# Mutational analysis of a computed minibinder against a bacterial VOC domain-containing protein

The surface covered by the binder is the face of a strand-rich region of the target, together with the loop beside it. The strands contribute Met10, Ile12, Met14, the run from Lys33 to Trp40, Glu42, Cys53 and Pro54; the loop contributes Thr55, Ser56 and Ser57. The site is therefore mixed: greasy and aromatic side chains (Phe34, Leu36, Trp40) lie next to charged ones (Lys39, Glu42), with a small polar loop at one edge. The target is a VOC domain-containing protein from Bacteria.

Target sequence: MSVDAIKVGMIIVMEPDLEKSVKFFKDLGFPLKFHLEEKWAEFAIGDVKMGLCPTSSEVIEHHTGVILEVPDVRKTFEEFKAHGVEFVKEPFEAVHGIMCSFKDPGGNIFDLYQPTPEKVQEMIKKMQEQEAAGKPIDLQDFEPSSSDTDSEA

The binder is an 88-residue minibinder, and the starting design is the first incumbent.

Starting binder sequence: SVFDYLNSDRLVREAIELAEETALKRLEDGIDELSMAGMFESEEGEKHVGFDIVRTGDMLYSVNAYPMDDYDVEGDTFEVDVEEVLAQ

The two are predicted to dock like this:
Amino acid sequence: MSVDAIKVGMIIVMEPDLEKSVKFFKDLGFPLKFHLEEKWAEFAIGDVKMGLCPTSSEVIEHHTGVILEVPDVRKTFEEFKAHGVEFVKEPFEAVHGIMCSFKDPGGNIFDLYQPTPEKVQEMIKKMQEQEAAGKPIDLQDFEPSSSDTDSEA
Amino acid sequence: SVFDYLNSDRLVREAIELAEETALKRLEDGIDELSMAGMFESEEGEKHVGFDIVRTGDMLYSVNAYPMDDYDVEGDTFEVDVEEVLAQ
Repeated sequence: MSVDAIKVGMIIVMEPDLEKSVKFFKDLGFPLKFHLEEKWAEFAIGDVKMGLCPTSSEVIEHHTGVILEVPDVRKTFEEFKAHGVEFVKEPFEAVHGIMCSFKDPGGNIFDLYQPTPEKVQEMIKKMQEQEAAGKPIDLQDFEPSSSDTDSEA
Repeated sequence: SVFDYLNSDRLVREAIELAEETALKRLEDGIDELSMAGMFESEEGEKHVGFDIVRTGDMLYSVNAYPMDDYDVEGDTFEVDVEEVLAQ
């Protein structure tokens, strides 16, 4: 068997108030696939299952490491915010994508991510043009909020 | 063993009952195979058991139950007969 056959089948998130968290994800539109009241819930995220497991321990706010890829982070941010979702990081833009972070009722923090491969290609092309022209790489050209002061070609 | 890990007749019964309830509901849904977890509260703290539940007959499921935080402990396999569950 090669590692090519391996896939992530399930992630499990601990929830101090299972029913509140089931409602939270259901109200946001996540597909609920199986629910044993107060014992277990299972959502589908694409091909991956997300299990919610109750816990009586206090859950300290933490990043789950779960990155939810969406086509439009800013749109999803506004929709979730309109549903009262708490965001610990508002949308920000990097060269490779747009990201923000939200918190569920149990304090579990998830990332929303939108890749921007066209911006990566623009960066590569700009670097190639700068090398052909004998110029040093100007990292300011790749920042989302900076004014572009590099006016030569 | 997972039963030694649980270290309580009450918790063992709760784990078996969770597997039985799950198997019954999955038979109704026509699902042959699933994995899930359960939390079991003891005086020493929370205990977490993983369950791999596989249909082996028309009304039968094989359940492998294992501690989720102790990979050196072997899981225990037991059978759930949904027909017997319904008769209770």

In this design, helix 2 of the binder lies over target Phe34, Leu36 and Lys39. Strand 1 of the binder runs past Trp40 towards Pro54 and Thr55, and Glu46 on strand 2 hydrogen-bonds to the loop. No binding was measured: every structure and every outcome below comes from computation. Each mutant is compared with the incumbent of its moment, and its mutations are carried forward only if it replaces that incumbent.

## 1. Positions 25, 26, 36 and 46

After lysine 25 to glutamate, arginine 26 to lysine, methionine 36 to leucine and glutamate 46 to aspartate, the binder is predicted to bind less tightly. The incumbent stays. In it, binder Lys25 and Arg26 lie against target Phe34, Arg26 also pairs with target Glu42, Met36 covers Trp40, and Glu46 hydrogen-bonds to Thr55 and Ser56 and to the backbone of Ser56 and Ser57. For the mutant, the model finds no placement it trusts, so no new contacts can be read. One possible factor is that aspartate is shorter than glutamate and may reach the loop less well.

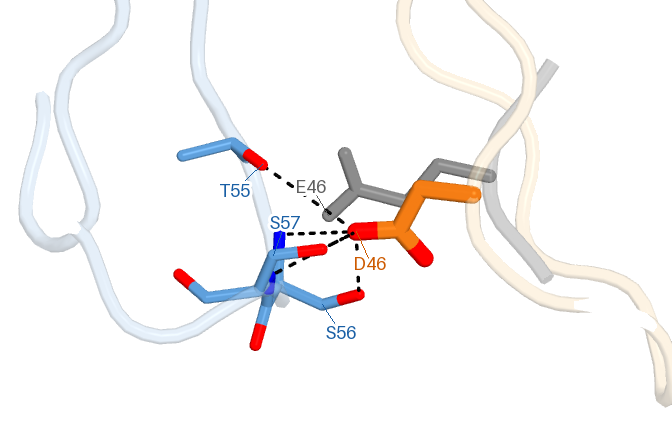
Glutamate 46 to aspartate, with the old side chain in gray, the new one in orange and target residues Thr55, Ser56 and Ser57 in blue. Throughout, dashed lines are the polar contacts of just the one model drawn; the text goes by what most predictions agree on, which may be fewer bonds.

## 2. Positions 18, 37 and 41

On this prediction, leucine 18 to arginine, alanine 37 to valine and glutamate 41 to arginine would make binding weaker. The incumbent is kept. Its Leu18, on helix 2, rests on target Lys39; Ala37, on strand 1, sits against Trp40; and Glu41 hydrogen-bonds to Ser56. The mutant has no reliable pose. Arginine at 18 would bring a positive charge towards the positive Lys39, which may contribute, although the three mutations cannot be separated here.

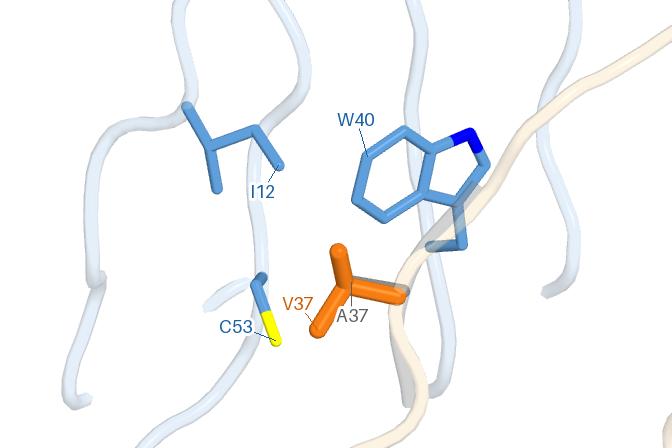
Alanine 37 to valine, laid onto the earlier design's pose, near target Ile12, Trp40 and Cys53.

## 3. Positions 29, 35 and 68

Predicted affinity for the variant with aspartate 29 to glutamate, serine 35 to lysine and methionine 68 to asparagine goes down. The incumbent remains in place. All three positions are peripheral in it: binder Asp29 grazes target Phe34, Ser35 lightly meets Met10, Trp40 and Glu42, and Met68, in a loop, brushes Ile12. The model does not settle on a pose for the mutant. Such slight contacts do not explain the loss, and no single mutation can be blamed.

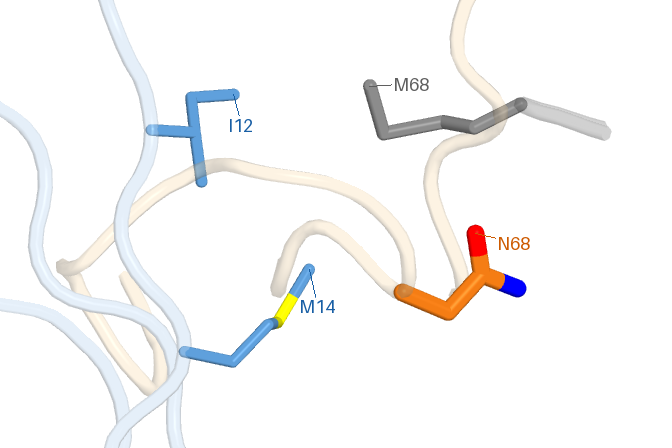
Methionine 68 to asparagine, laid onto the earlier design's pose, near target Ile12 and Met14.

## 4. Positions 35, 36 and 37

Carrying serine 35 to leucine, methionine 36 to phenylalanine and alanine 37 to glutamate, the binder is expected to attach to the target less firmly. The incumbent is unchanged. These are neighbours on strand 1, where binder Met36 and Ala37 both lie against target Trp40 and Ser35 touches its surroundings only lightly. The mutant's position on the target is uncertain. Glutamate 37 would put a charge where a small nonpolar side chain met an aromatic one, a plausible part of the cost.

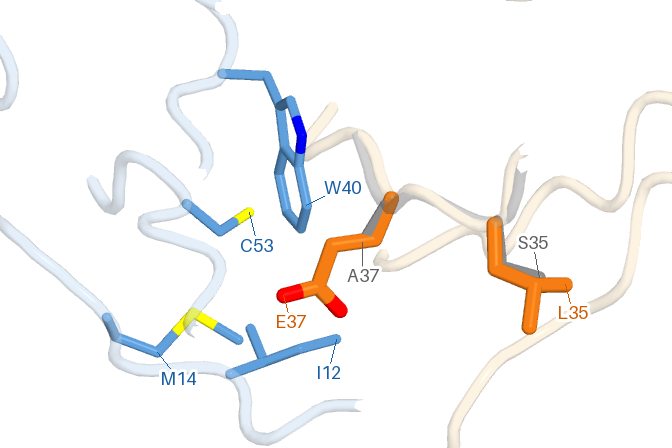
Serine 35 to leucine and alanine 37 to glutamate, laid onto the earlier design's pose, near target Ile12, Met14, Trp40 and Cys53.

## 5. Positions 21, 37 and 41

After glutamate 21 to valine, alanine 37 to methionine and glutamate 41 to serine, the binder is predicted to bind about as before. With no gain predicted, the incumbent stays. Its Glu21 rests on target Leu36 and forms a salt bridge with Lys39; Val21 only grazes Leu36. Ser41 merely touches Ser56, where Glu41 made a hydrogen bond. Met37, however, reaches Ile12, Met14 and Cys53 in place of Trp40. These new nonpolar contacts may offset the polar ones given up.

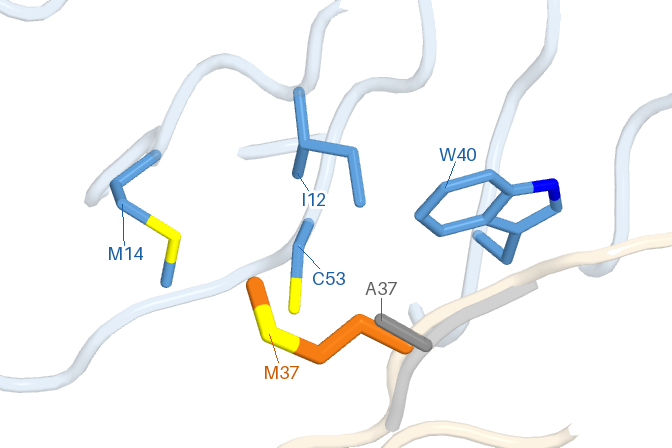
Alanine 37 to methionine, with target Ile12, Met14, Trp40 and Cys53.

## 6. Positions 18, 25, 36 and 39

On this prediction, leucine 18 to glutamine, lysine 25 to histidine, methionine 36 to isoleucine and methionine 39 to asparagine would make binding weaker. The incumbent holds. Its Leu18 covers target Lys39, Lys25 lies on Phe34, Met36 on Trp40, and Met39 on Pro54 and Thr55. None of the replacements can be assigned contacts, because the pose is not dependable. Glutamine and asparagine are polar substitutes for nonpolar side chains, which may weaken the packing at 18 and 39.

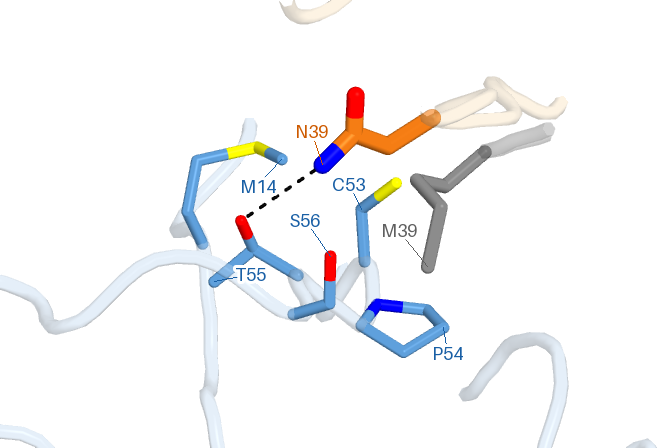
Methionine 39 to asparagine, with target Met14, Cys53, Pro54, Thr55 and Ser56.

## 7. Positions 18, 35, 37 and 39

Predicted affinity for the variant with leucine 18 to tyrosine, serine 35 to asparagine, alanine 37 to valine and methionine 39 to lysine goes down. The incumbent is retained. The mutations fall on its contacts with target Lys39 (from Leu18), Trp40 (from Ala37) and Pro54 and Thr55 (from Met39), while Ser35 sits at the margin. No firm pose emerges. Lysine 39 would place a charge where methionine packed, a possible but unisolated cause.

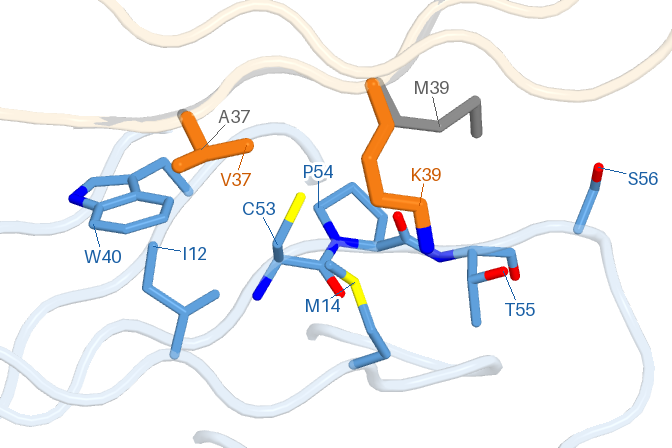
Alanine 37 to valine and methionine 39 to lysine, laid onto the earlier design's pose, near target Ile12, Met14, Trp40, Cys53, Pro54, Thr55 and Ser56.

## 8. Positions 21, 35, 37 and 41

Carrying glutamate 21 to serine, serine 35 to threonine, alanine 37 to glycine and glutamate 41 to aspartate, the binder is expected to attach less firmly. The incumbent stays. It has Glu21 on target Leu36 and paired with Lys39, Ala37 on Trp40, and Glu41 hydrogen-bonded to Ser56. The mutant gives no trustworthy view of what replaces them. Glycine has no side chain to lay against Trp40, which may be one of several costs.

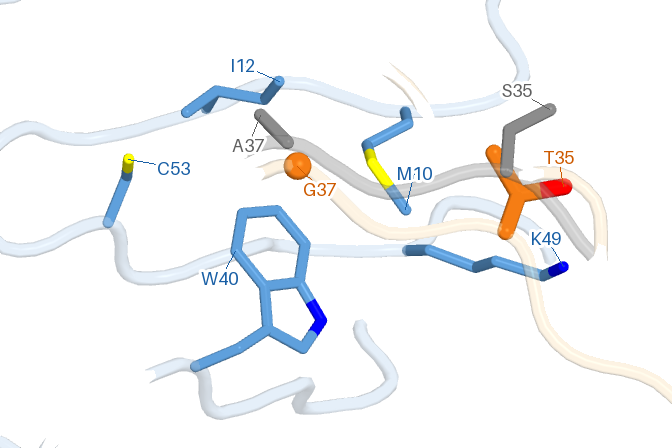
Alanine 37 to glycine and serine 35 to threonine, with target Met10, Ile12, Trp40, Lys49 and Cys53.

## 9. Positions 26, 38 and 42

After arginine 26 to methionine, glycine 38 to alanine and serine 42 to aspartate, the binder is predicted to bind much tighter. This mutant becomes the incumbent, and all three mutations are carried forward. Arg26 had packed on target Phe34 and paired with Glu42; Met26 only grazes Phe34. Position 38 still just touches Cys53, and position 42 has no steady contact in either design. Elsewhere, binder Ile31 and Leu34 now pack on Phe34, and Met39 gains Ser56 but loses Pro54. Glu46 no longer packs on Thr55 and Ser56. Removing a charge beside Phe34 may favor the greasy cluster around it, but the three mutations came together and the credit cannot be divided.

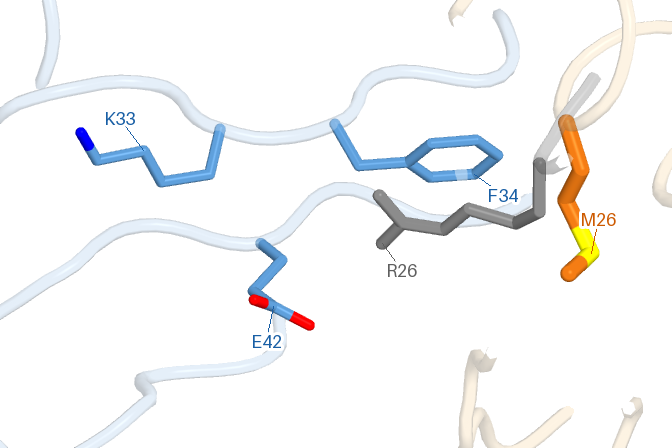
Arginine 26 to methionine, with target Lys33, Phe34 and Glu42.

## 10. Positions 25, 29, 46 and 68

On this prediction, lysine 25 to tyrosine, aspartate 29 to asparagine, glutamate 46 to arginine and methionine 68 to tryptophan would make binding much weaker. The incumbent from the previous section stays. Its Lys25 packs on target Phe34 and Leu36, and its Glu46 hydrogen-bonds to Thr55, Ser56 and Ser57, including the backbone of the two serines. Asp29 and Met68 contribute only light touches. The mutant's pose is unresolved. Arginine reverses the charge of Glu46 and may not reproduce its bonds to the loop.

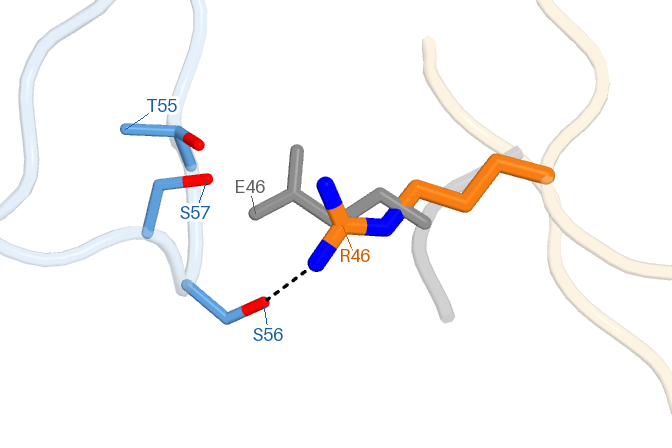
Glutamate 46 to arginine, with target Thr55, Ser56 and Ser57.

## 11. Positions 4, 12 and 35

Predicted affinity for the variant with aspartate 4 to glutamate, valine 12 to isoleucine and serine 35 to aspartate stays about the same. The incumbent is not replaced. Positions 4 and 12, on helices 1 and 2, have no steady contact with the target before or after. Asp35 keeps the light touches to target Met10, Trp40 and Glu42 and adds one to Lys49, while binder Met26 now packs on Phe34. Opposite charges could make Lys49 a tolerable neighbour for Asp35, but the contact is slight.

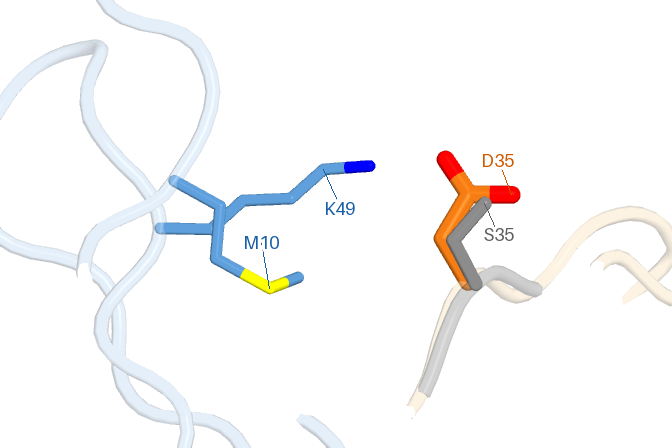
Serine 35 to aspartate, with target Met10 and Lys49.

## 12. Positions 18, 29, 34 and 41

Carrying leucine 18 to tyrosine, aspartate 29 to asparagine, leucine 34 to glutamate and glutamate 41 to arginine, the binder is expected to attach far less firmly. The incumbent remains. In it, Leu18 packs on target Lys39, Leu34 on Phe34, and Glu41 hydrogen-bonds to Ser56; Asp29 only skims Phe34. With no secure pose, the fate of these contacts is unknown. Glutamate 34 would set a charge against an aromatic ring that leucine had covered, which may be part of the loss.

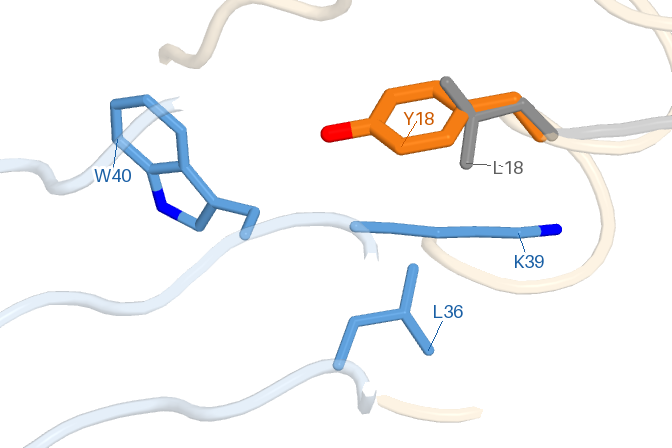
Leucine 18 to tyrosine, with target Leu36, Lys39 and Trp40.

## 13. Positions 18, 21 and 68

After leucine 18 to glutamate, glutamate 21 to glutamine and methionine 68 to phenylalanine, the binder is predicted to bind less tightly. The incumbent is kept. Here the contacts can be read, and several look favorable: Glu18 still packs on target Lys39 and adds a salt bridge, Phe68 packs on Ile12 where Met68 only touched it, and Met26 packs on Phe34. Against this, Gln21 merely grazes Leu36, and Ala37 loses Trp40. Those losses may outweigh the gains, though the contacts alone do not settle it.

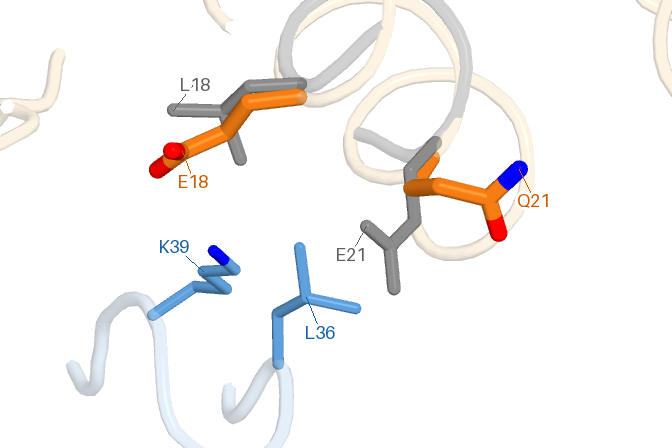
Leucine 18 to glutamate and glutamate 21 to glutamine, with target Leu36 and Lys39.

## 14. Positions 4, 48, 51 and 70

On this prediction, aspartate 4 to glutamate, histidine 48 to tyrosine, phenylalanine 51 to leucine and aspartate 70 to glycine would make binding stronger. The mutant becomes the incumbent, and all four mutations are carried forward. Only position 48, on strand 2, has steady contact with the target. His48 packed on target Met14; Tyr48 packs on Met14 and Cys53 and hydrogen-bonds to Thr55. Glu46 also packs on Ser56 again. Tyrosine combines an aromatic ring with a hydroxyl, which may suit this partly greasy, partly polar spot, but the other three mutations may contribute indirectly.

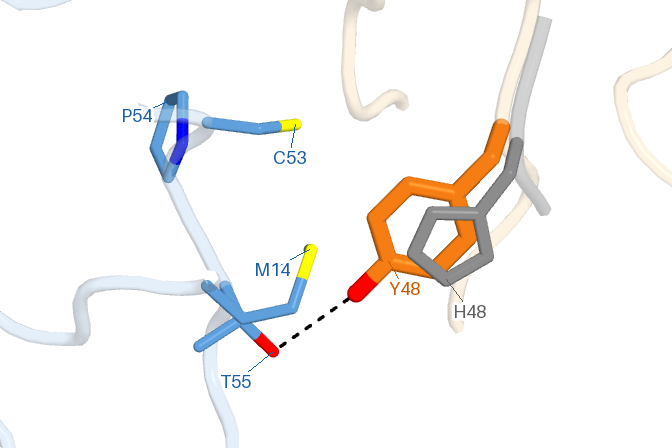
Histidine 48 to tyrosine, with target Met14, Cys53, Pro54 and Thr55.

## 15. Positions 18, 36 and 48

Predicted affinity for the variant with leucine 18 to phenylalanine, methionine 36 to arginine and tyrosine 48 to leucine goes down sharply. The incumbent stays. It has Leu18 on target Lys39, Met36 on Trp40, and Tyr48 on Met14 and Cys53 with its hydrogen bond to Thr55. The mutant cannot be placed with confidence. Leucine 48 lacks the hydroxyl needed for that bond, a likely but not isolated cost.

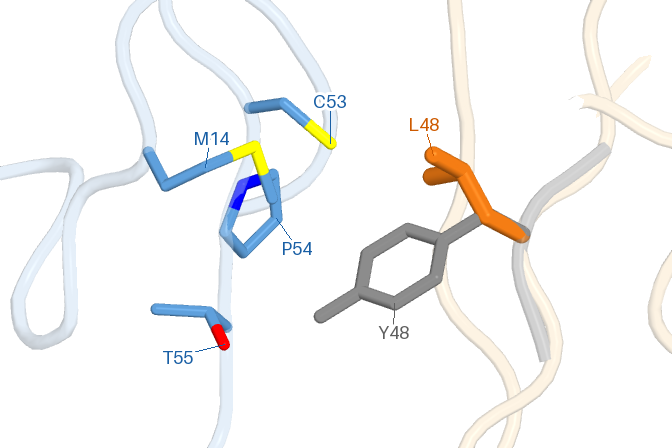
Tyrosine 48 to leucine, laid onto the earlier design's pose, near target Met14, Cys53, Pro54 and Thr55.

## 16. Positions 29, 31, 37 and 48

Carrying aspartate 29 to valine, isoleucine 31 to lysine, alanine 37 to phenylalanine and tyrosine 48 to glutamate, the binder is expected to attach far less firmly. The incumbent holds. The binder shifts on the target: Lys31 and Glu48 have no steady contacts, whereas Ile31 had packed on Phe34 and Tyr48 on Met14 and Cys53. Phe37 leaves Trp40 and Cys53 and only touches Leu36 and Lys39. Glu21, Met39 and Glu46 also lose packing. Charged side chains at 31 and 48 replace ones that packed on nonpolar residues, which may help dislodge the binder.

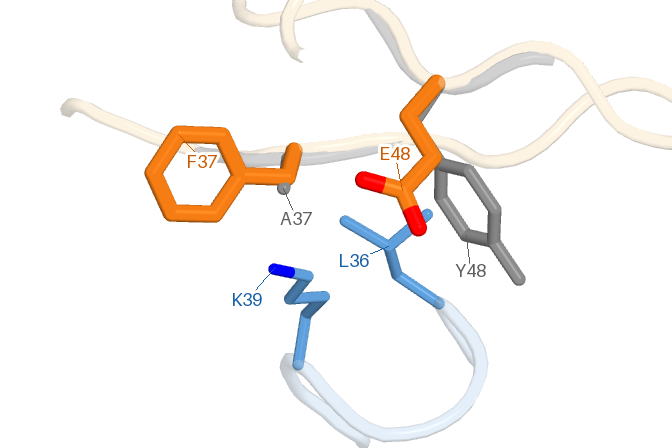
Alanine 37 to phenylalanine and tyrosine 48 to glutamate, with the old binder laid onto the new pose, near target Leu36 and Lys39.

## 17. Positions 18, 37 and 41

After leucine 18 to phenylalanine, alanine 37 to phenylalanine and glutamate 41 to methionine, the binder is predicted to bind much less tightly. The incumbent is unchanged. Yet Phe18 packs on target Leu36 as well as Lys39, Glu21 pairs with Lys39, and Met26 packs on Phe34. On the other side, Phe37 exchanges Trp40 and Cys53 for Ile12, and Met41 only touches Ser56. The contact changes do not account for so large a drop; the bulk of phenylalanine where alanine sat is one possibility.

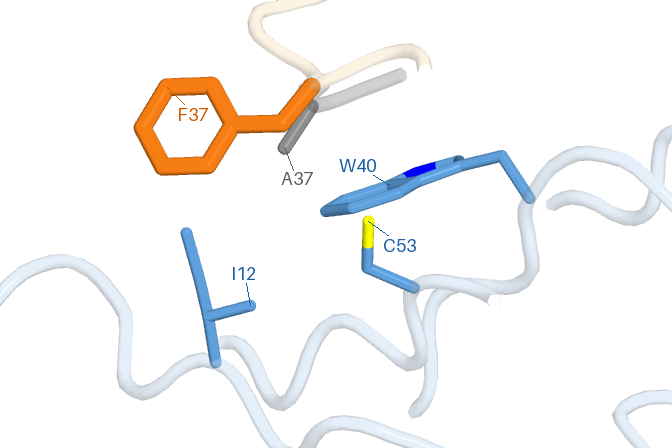
Alanine 37 to phenylalanine, with target Ile12, Trp40 and Cys53.

## 18. Positions 22, 37 and 41

On this prediction, threonine 22 to alanine, alanine 37 to valine and glutamate 41 to proline would make binding no different, or nearly so. The incumbent stays. Ala22 only grazes target Phe34 and Leu36, where Thr22 packed on Phe34, and Pro41 touches Ser56 without the hydrogen bond of Glu41. Val37 keeps both Trp40 and Cys53. Met39 regains Pro54, and Glu46 packs on Thr55. Valine is only modestly larger than alanine, which may be why the strand keeps its contacts.

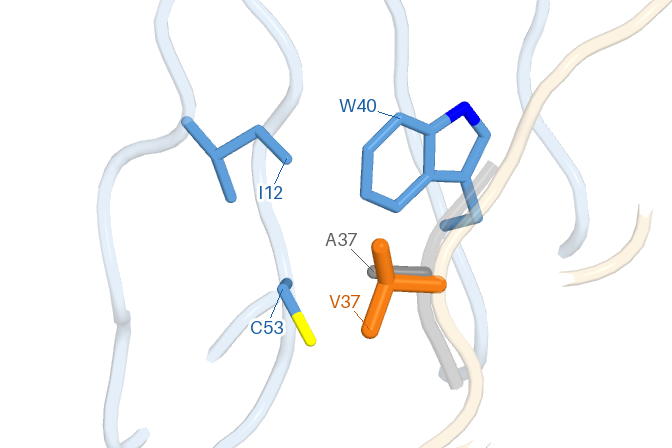
Alanine 37 to valine, with target Ile12, Trp40 and Cys53.

## The final design

The last incumbent, from section 14, is the best design overall, with predicted binding far stronger than that of the start. It carries the mutations of sections 9 and 14.

Final binder sequence: SVFEYLNSDRLVREAIELAEETALKMLEDGIDELSMAAMFEDEEGEKYVGLDIVRTGDMLYSVNAYPMDGYDVEGDTFEVDVEEVLAQ

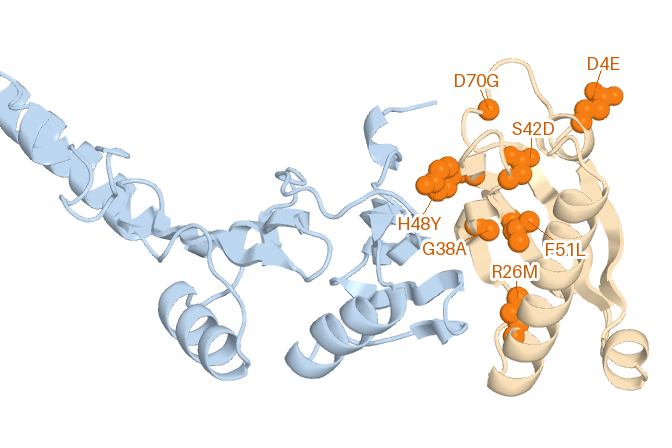
The whole final complex, with the target in pale blue, the binder in pale orange and the side chains that differ from the start as orange spheres.

## What this target wants from a binder

The predictions favor a greasy cover over target Phe34, Leu36 and Trp40. In the final design, Ile31 and Leu34 cover Phe34 along with Thr22 and Lys25, and Met36 and Ala37 cover Trp40. Every mutant altered at 31, 34 or 36 is predicted to be weaker, always in company with other mutations. Leu18, over Lys39, also seems best kept: polar, charged and aromatic replacements all appear in mutants predicted to be weaker, even where glutamate gains a salt bridge.

Position 37 favors a small or flexible nonpolar side chain. Valine and methionine each appear in a mutant predicted to hold its affinity, though valine also appears in ones predicted to be weaker; glycine, glutamate and phenylalanine appear only in the latter. At the polar loop, Glu46 is worth keeping for its hydrogen bonds, and both shortening it and reversing its charge accompany predicted losses. Tyr48 suits the junction of Met14, Cys53 and Thr55, whereas leucine and glutamate there accompany large predicted losses.

Some contacts look dispensable. The hydrogen bond from Glu41 is absent in two mutants predicted to bind about as well, and the salt bridge from Arg26 to target Glu42 is absent from the best design. The predictions therefore favor nonpolar cover on the strands, precise polar contacts at the loop, and no new charges facing Phe34 or Trp40. As all mutations were tested in groups, these are tendencies rather than proven rules.